The target is an HxlR-type helix-turn-helix domain from Bacteroidota, and the binder is a nanobody of 112 residues.

Target sequence: MLTREGCPKNVLAIKDALEALEGKWKLLIMLSLSTGTKRFKEISKDINGITDKMLSKELKMLEENKLIKRDVFDTFPPTVEYSITKHGKSIEKVLDALYLWGLEHRKQVMQK

Starting nanobody: EVQLVESGGGLVQAGGSLRLSCVASGINSSLIMMAWYRQPPGNERDWVATIRPWRTLYADSVKGRFTVSRDNAKNTLYLQMNSLEPEDTATYYCWDFMKQIWGQGTLVTVSS

Predicted complex (target, then binder):
């Protein structure tokens, strides 16, 4: 019996990982920030179709999960910058695993 | 609106070389995660290579012969194809993962 309150630790870790990366925007945002520190509008320009509302929501979730860092600088007007963290950079290992698995999966699905 | 335009295709003898270009144009173009695909005559589109931050990946069939590179100042992705074989005959497409767009393709014909 696997409920939210009674889940084993290993199931909870899988769920946490999926939630941290779910949807189509989080990975794209992290890829954008992998090329350097950026302001909100720069990230928005990298990604087709993301609204400002959605980008703001996704950035907050990524920051809460310590995958990105938000810095506010005392300039006029104030400057806000986003950067990928060391933990966020570890996503490359996840991408490699998903990519390799996806190549084999596609072969299996495309078999006669 | 971002557009991808491939060029550099043509007829080449086996053993020869070609360099394909993919120019990204329009407001907000970027080259964060890009791929080359190819579609042999009468067949499905096959993955060739992907370039992203810190990582370049190649299909086994082209490793050692093809090299992907980019020039961010010119918003141009390159595919250097060496030691061409007749089975490399295809229409070559670039793909922008961040923007979810394809180029129109450039035809490469390798004669024996």
């Amino acid at each position: 019996m696997l409920t939210r309150e009674g889940c084993p630790k290993n199931v909870l870790a899988i769920k946490d990982a999926l939630e941290a990366l779910e949807g189509k925007w989080k990975l794209l945002i992290m890829l954008s920030l992998s090329t350097g520190t950026k302001r909100f509008k720069e990230i928005s320009k990298d990604i087709n179709g993301i609204t400002d509302k959605m980008l703001s929501k996704e950035l907050k979730m990524l920051e809460e999960n310590k995958l990105i860092k938000r810095d506010v600088f005392d300039t006029f007007p104030p400057t806000v910058e986003y950067s990928i963290t060391k933990h966020g950079k570890s996503i490359e290992k996840v991408l490699d695993a998903l990519y390799l698995w996806g190549l084999e999966h596609r072969k299996q699905v495309m078999q006669k | 609106e971002v557009q991808l335009v491939e060029s550099g295709g043509g007829l080449v003898q086996a053993g020869g070389s070609l360099r394909l270009s993919c120019v990204a144009s329009g407001i907000n173009s970027s080259l964060i995660m890009m791929a080359w695909y190819r579609q042999p005559p009468g067949n499905e589109r096959d993955w060739v290579a992907t370039i992203r931050p810190w990582r370049t990946l190649y299909a086994d069939s082209v490793k050692g012969r093809f090299t992907v590179s980019r020039d961010n100042a010119k918003n141009t992705l390159y595919l250097q194809m060496n030691s061409l074989e007749p089975e490399d005959t295809a229409t070559y497409y670039c793909w922008d993962f961040m923007k979810q767009i394809w180029g129109q393709g450039t035809l490469v014909t390798v004669s024996s």

Residues are numbered sequentially along each chain, with no antibody scheme. The site is mostly helical, with a nonpolar surface (Leu28, Leu31, Leu95, Tyr99, Leu100, Leu103), the acidic pair Glu92 and Asp96, and a mostly polar stretch from Lys45 to Asn48. All structures and outcomes here are computed predictions, untested by experiment. Each mutant is made from, and compared with, the working design, meaning the best so far.

Would M98G, in CDR3, be a predicted gain or loss for binding? A loss. Met98 rests against the target's Leu28, Leu31 and Ser32. Glycine makes a backbone hydrogen bond to the target's Asn48 but has no side chain to cover the leucines, and neighbouring Phe97 leaves them too. The lost nonpolar contact is the likely cost.

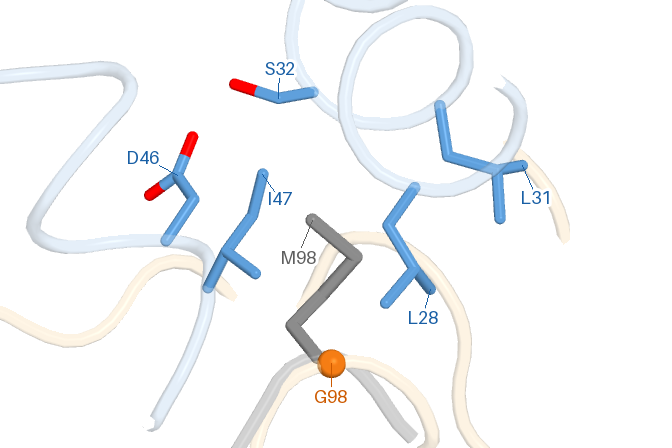
M98G near target Leu28, Leu31 and Ser32, with the old side chain gray, the new residue orange and the target blue. Dashes in these pictures mark polar contacts in a single prediction; only those that persist from model to model count as bonds in the text.

Is F97W, next door, predicted to bind more strongly? No, it appears comparable, so Phe97 stays. Phenylalanine touches the target's Leu28 and Leu31, whereas tryptophan meets its Tyr99. One nonpolar contact seems to substitute for another.

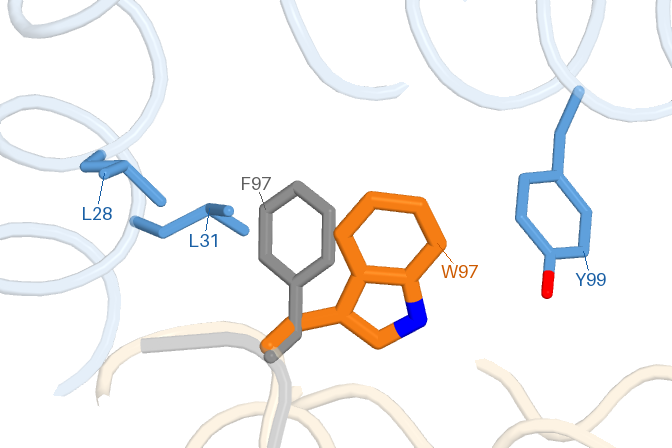
F97W with target Leu28, Leu31 and Tyr99.

Is the modelled effect of I32Q, in CDR1, on affinity positive, negative or null? Negative. Ile32 lies against the target's Leu31, Thr35 and Asp46. Glutamine hydrogen-bonds to the latter two and touches the target's Ser32, but gives up Leu31. Surface hydrogen bonds must compete with water, and these probably cannot repay the lost hydrophobic contact.

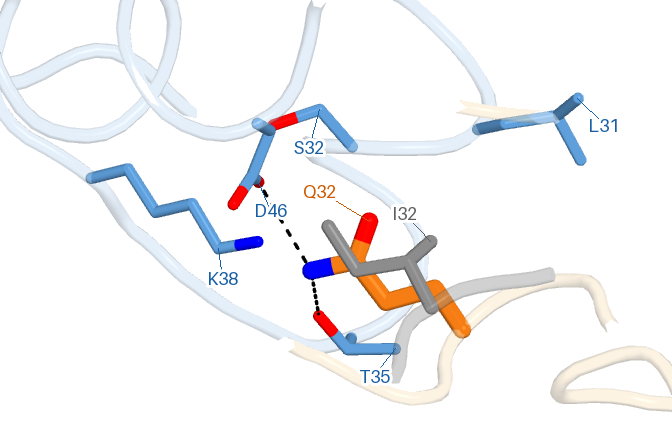
I32Q with target Leu31, Ser32, Thr35 and Asp46.

Should we expect a gain or a loss in binding from M98S? A loss. Like glycine, serine bonds to the target's Asn48 through its backbone while abandoning Leu28, Leu31 and Ser32. It seems too short and polar to replace methionine.

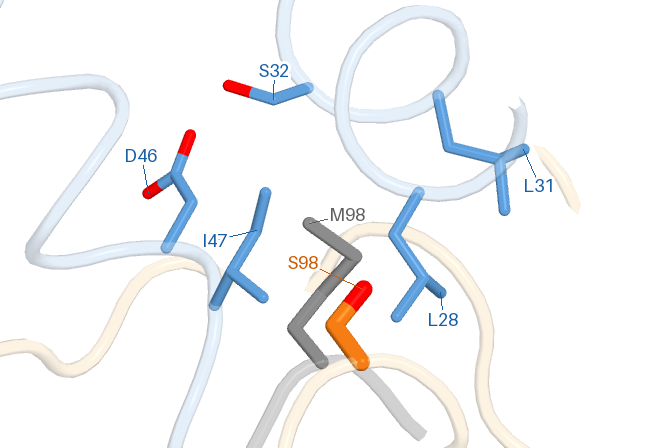
M98S with target Leu28, Leu31 and Ser32.

Is the double mutant F97L/M98K predicted to bind more tightly? No, it appears to bind far more weakly. Both original side chains touch the target's Leu28 and Leu31, and the mutant has no reliable placement from which to read contacts. A charged lysine among leucines is a plausible problem, but the two changes cannot be judged separately.

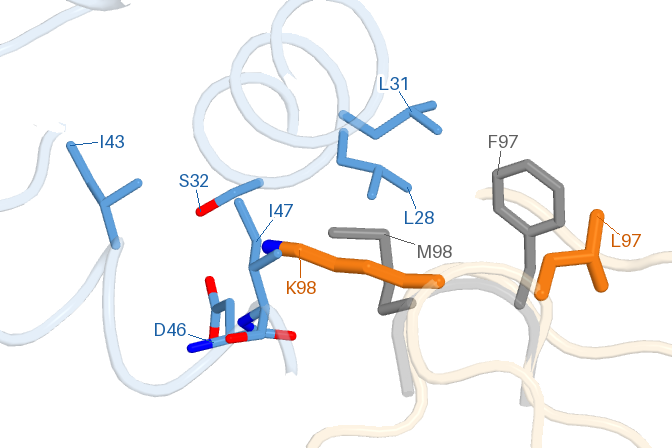
F97L/M98K laid onto the earlier design's pose, near target Leu28, Leu31 and Asp46.

Does S30D, in CDR1, have a positive, negative or null effect on computed affinity? Positive, and this becomes the working design. Ser30 only grazes the target's Asp46, and aspartate makes no lasting contact. The binder's Met98, however, gains contact with Asp46 and a backbone hydrogen bond to the target's Asn48. The benefit may be indirect, through how the loops settle.

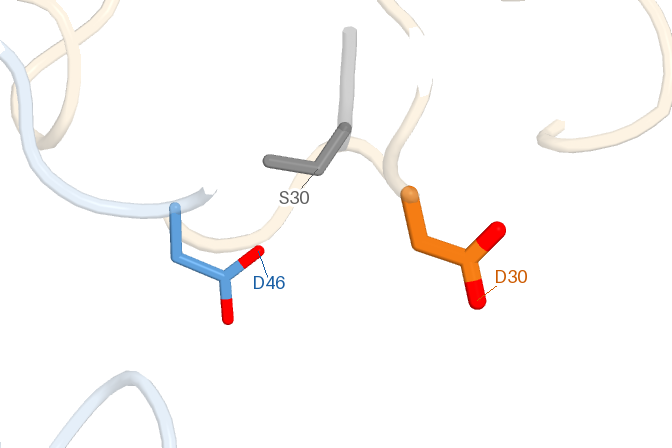
S30D with target Asp46.

Would S29A, in the same loop, be a predicted gain or loss for binding? Neither, so Ser29 stays. Alanine forfeits serine's hydrogen bond to the target's Asp46, and the binder's Asp30 comes close to that like charge. Meanwhile the binder's Asn28 picks up the target's Lys45. The hydrogen bond seems dispensable.

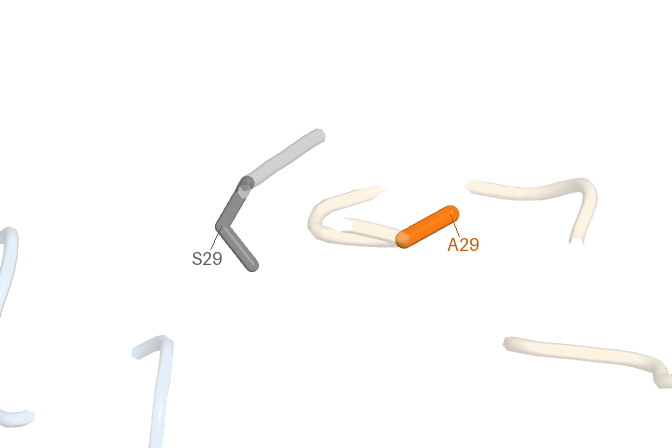
S29A, with the old binder laid onto the new pose and no target residue near enough to draw.

Is D30N/R52F expected to bind more strongly? Yes, it appears to, and both changes are carried forward. Neutral Asn30 hydrogen-bonds to the target's Asp46, which aspartate would tend to repel. In CDR2, Arg52 forms salt bridges with the target's Glu92 and Asp96 and touches Leu95. Phenylalanine gives up the bridges, keeps Leu95 and adds Tyr99, while the binder's Trp54 settles against the target's Leu31, Glu92 and Leu95. Either change, or both, could be responsible.

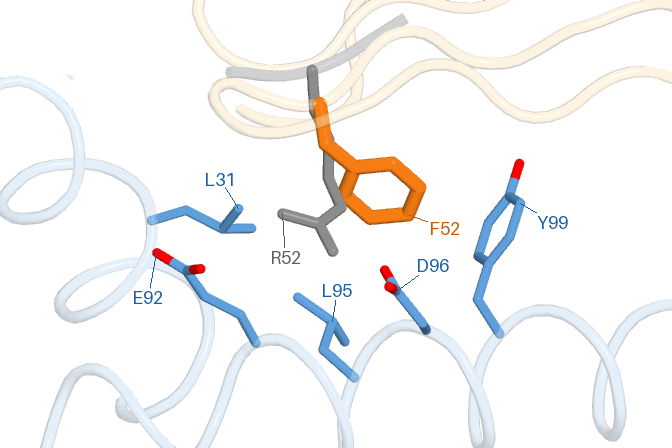
R52F with target Leu31, Glu92, Leu95, Asp96 and Tyr99.

Is the predicted effect of L57I, in CDR2, on affinity positive, negative or null? Null, and Leu57 is retained. Isoleucine keeps leucine's contact with the target's Leu100 and adds Tyr99, while a few contacts lapse elsewhere, including that of the binder's Trp47 with Tyr99. These similar nonpolar side chains seem to serve equally well.

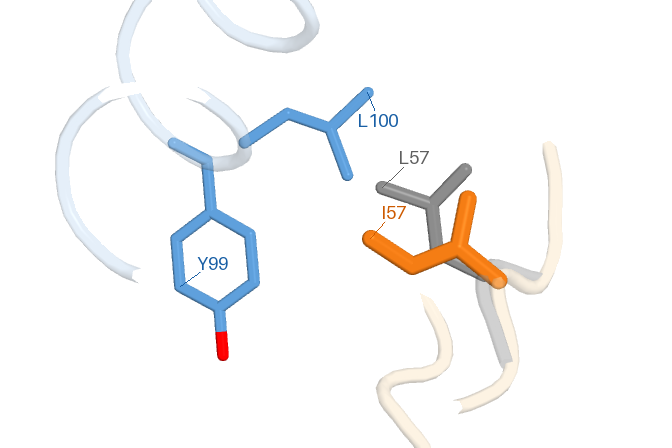
L57I with target Tyr99 and Leu100.

Would N28D, in CDR1, bring a gain or a loss in modelled binding? Neither, so Asn28 remains. Both side chains lie against the target's Lys45. Aspartate offers the opposite charge, but no salt bridge appears, perhaps because water screens the pair.

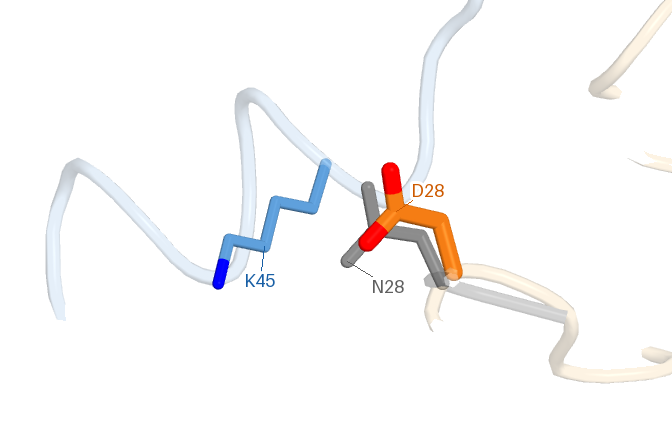
N28D with target Lys45.

Is P53Y/K99L predicted to be a stronger binder? No, it appears weaker. In CDR2, tyrosine touches the target's Ser34 and Thr35, as proline does. In CDR3, leucine keeps the backbone hydrogen bond to the target's Asn48, but loses lysine's packing there and its hydrogen bond to the backbone of the target's Lys45. That may be the cost, though removing proline could also alter CDR2's shape.

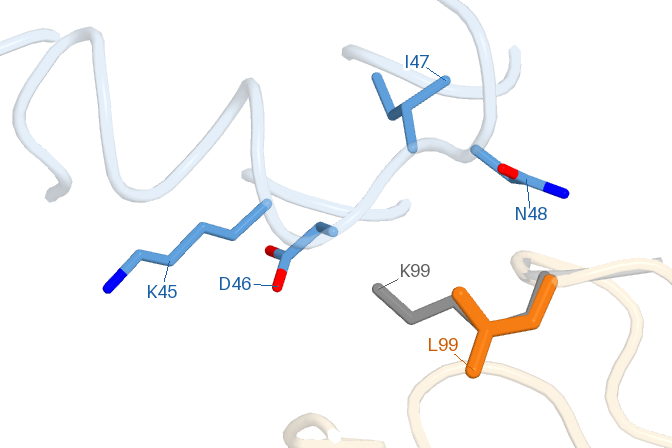
K99L with target Lys45, Asp46, Ile47 and Asn48.

Is the expected effect of A35F, at the end of CDR1, on affinity positive, negative or null? Strongly negative. Phenylalanine, like alanine, only brushes the target's Tyr99, and the binder's Met33 and Trp47 both lose contact with that tyrosine. The bulky ring may crowd its neighbours, although the contacts alone do not explain so large a drop.

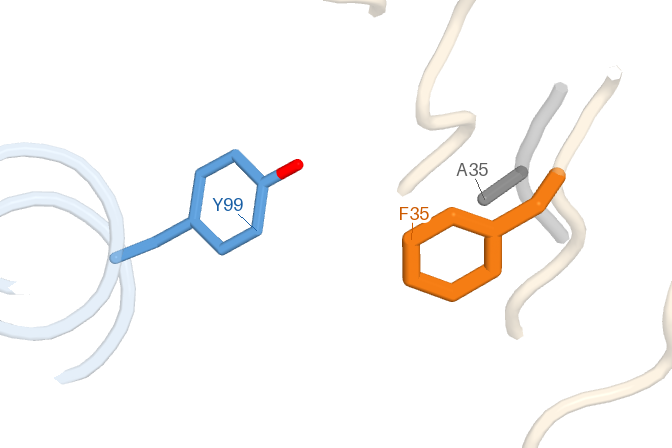
A35F with target Tyr99.

Would M33A, also in CDR1, be a predicted gain or loss for binding? A gain, and it joins the working design. Methionine touches the target's Leu31 and Tyr99, and alanine only Leu31. The binder's Phe52 and Pro53 now reach Leu31 too, and its Ile32 meets the target's Ser32, although Phe97 leaves Leu28 and Leu31. The smaller side chain probably lets its neighbours close in.

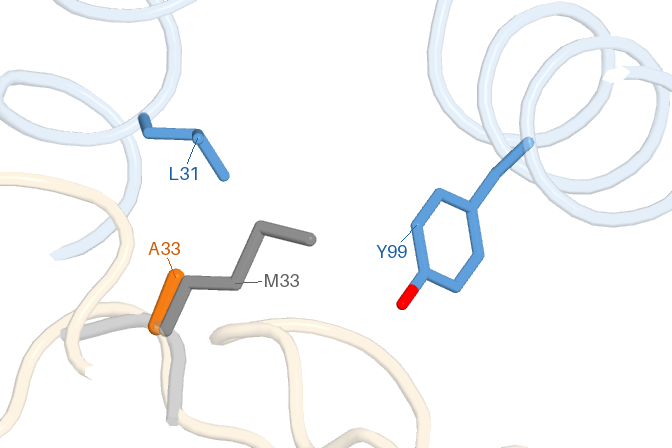
M33A with target Leu31 and Tyr99.

Is F52V predicted to bind more strongly? No, it appears comparable, and Phe52 is kept. Phenylalanine now touches the target's Leu31 and Tyr99, whereas valine holds only Leu31, which the binder's Pro53 lets go. An aromatic ring seems optional here.

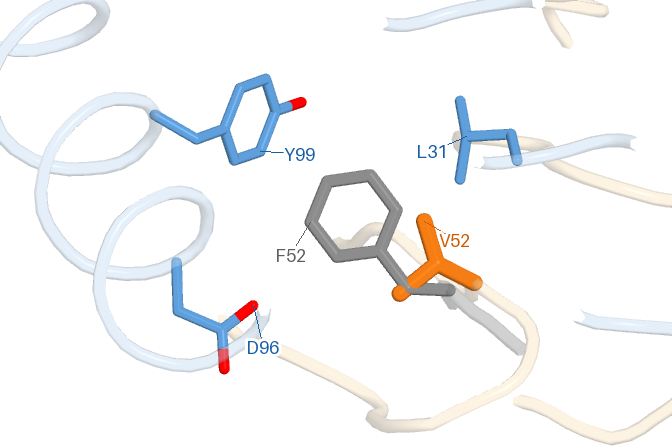
F52V with target Leu31, Asp96 and Tyr99.

In this working design, is the modelled effect of M98S on affinity positive, negative or null? Negative. Met98 now reaches the target's Leu28, Leu31, Ser32, Asp46 and Ile47, and serine preserves only the backbone hydrogen bond to Asn48. The binder's Asn30 also loses its bond to Asp46. Once more, methionine's long nonpolar side chain seems to matter.

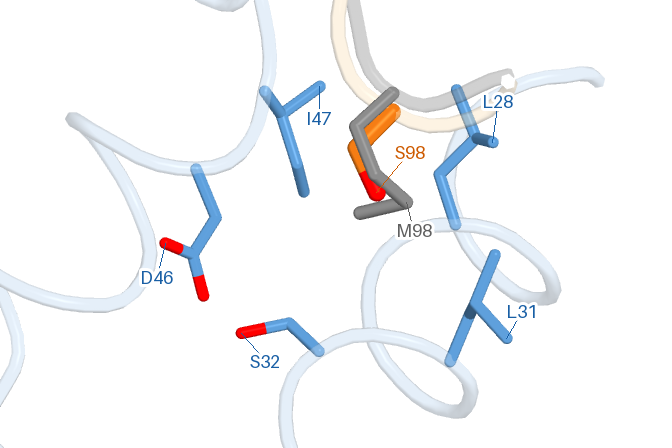
M98S with target Leu28, Leu31, Ser32, Asp46 and Ile47.

Would F52Y be a gain or a loss for predicted binding? A loss. Tyrosine keeps the target's Tyr99 but loses Leu31, as does the binder's Pro53. Since valine holds Leu31 and is tolerated, the added hydroxyl may be keeping the ring out of this nonpolar spot.

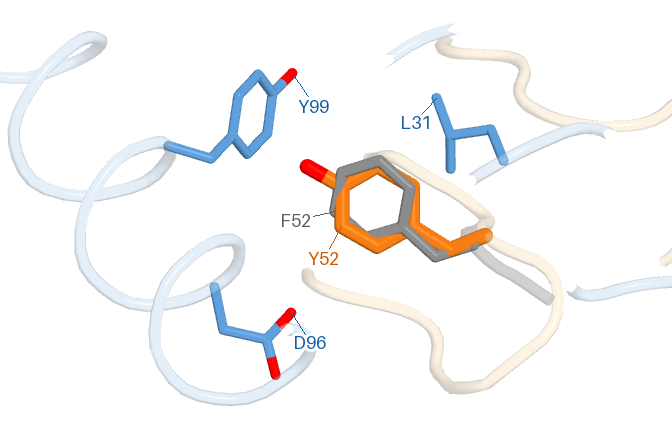
F52Y with target Leu31, Asp96 and Tyr99.

The best design overall carries S30N/M33A/R52F. It is predicted to bind far better than the start, with a confidently modelled interface.

Final sequence: EVQLVESGGGLVQAGGSLRLSCVASGINSNLIAMAWYRQPPGNERDWVATIFPWRTLYADSVKGRFTVSRDNAKNTLYLQMNSLEPEDTATYYCWDFMKQIWGQGTLVTVSS

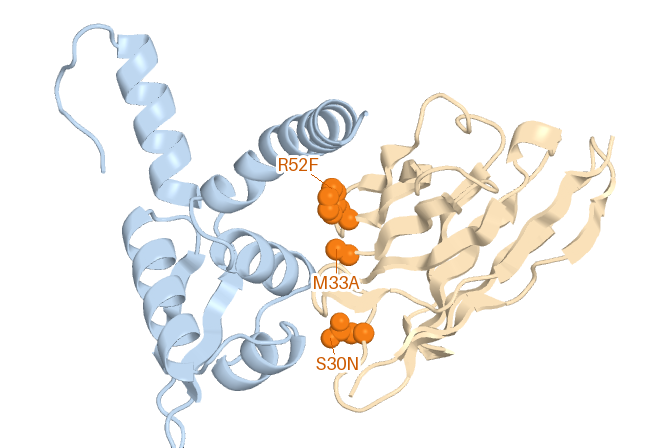
The final complex, with the target pale blue, the binder pale orange and the changed side chains as orange spheres.

The predictions favor a binder that covers the target's Leu31 and its surroundings with well-fitted nonpolar side chains: methionine at 98, isoleucine at 32, and phenylalanine or valine at 52, with small alanines at 33 and 35. The binder's Trp47, Leu57 and Phe97 lie against the target's Tyr99, and Trp54 spans its Leu31 and Leu95. Around this core, the binder's Asn30 hydrogen-bonds to the target's Asp46, Lys99 to the backbone of Lys45 and Asp46, and Arg55 pairs with Asp96, though none was tested by a change of its own.

The predictions disfavor glycine or serine at binder position 98, glutamine at 32, tyrosine at 52 and bulk at 35, as well as the pairs F97L/M98K and P53Y/K99L. Above all, they argue against giving up nonpolar contact around the target's Leu31 for extra hydrogen bonds.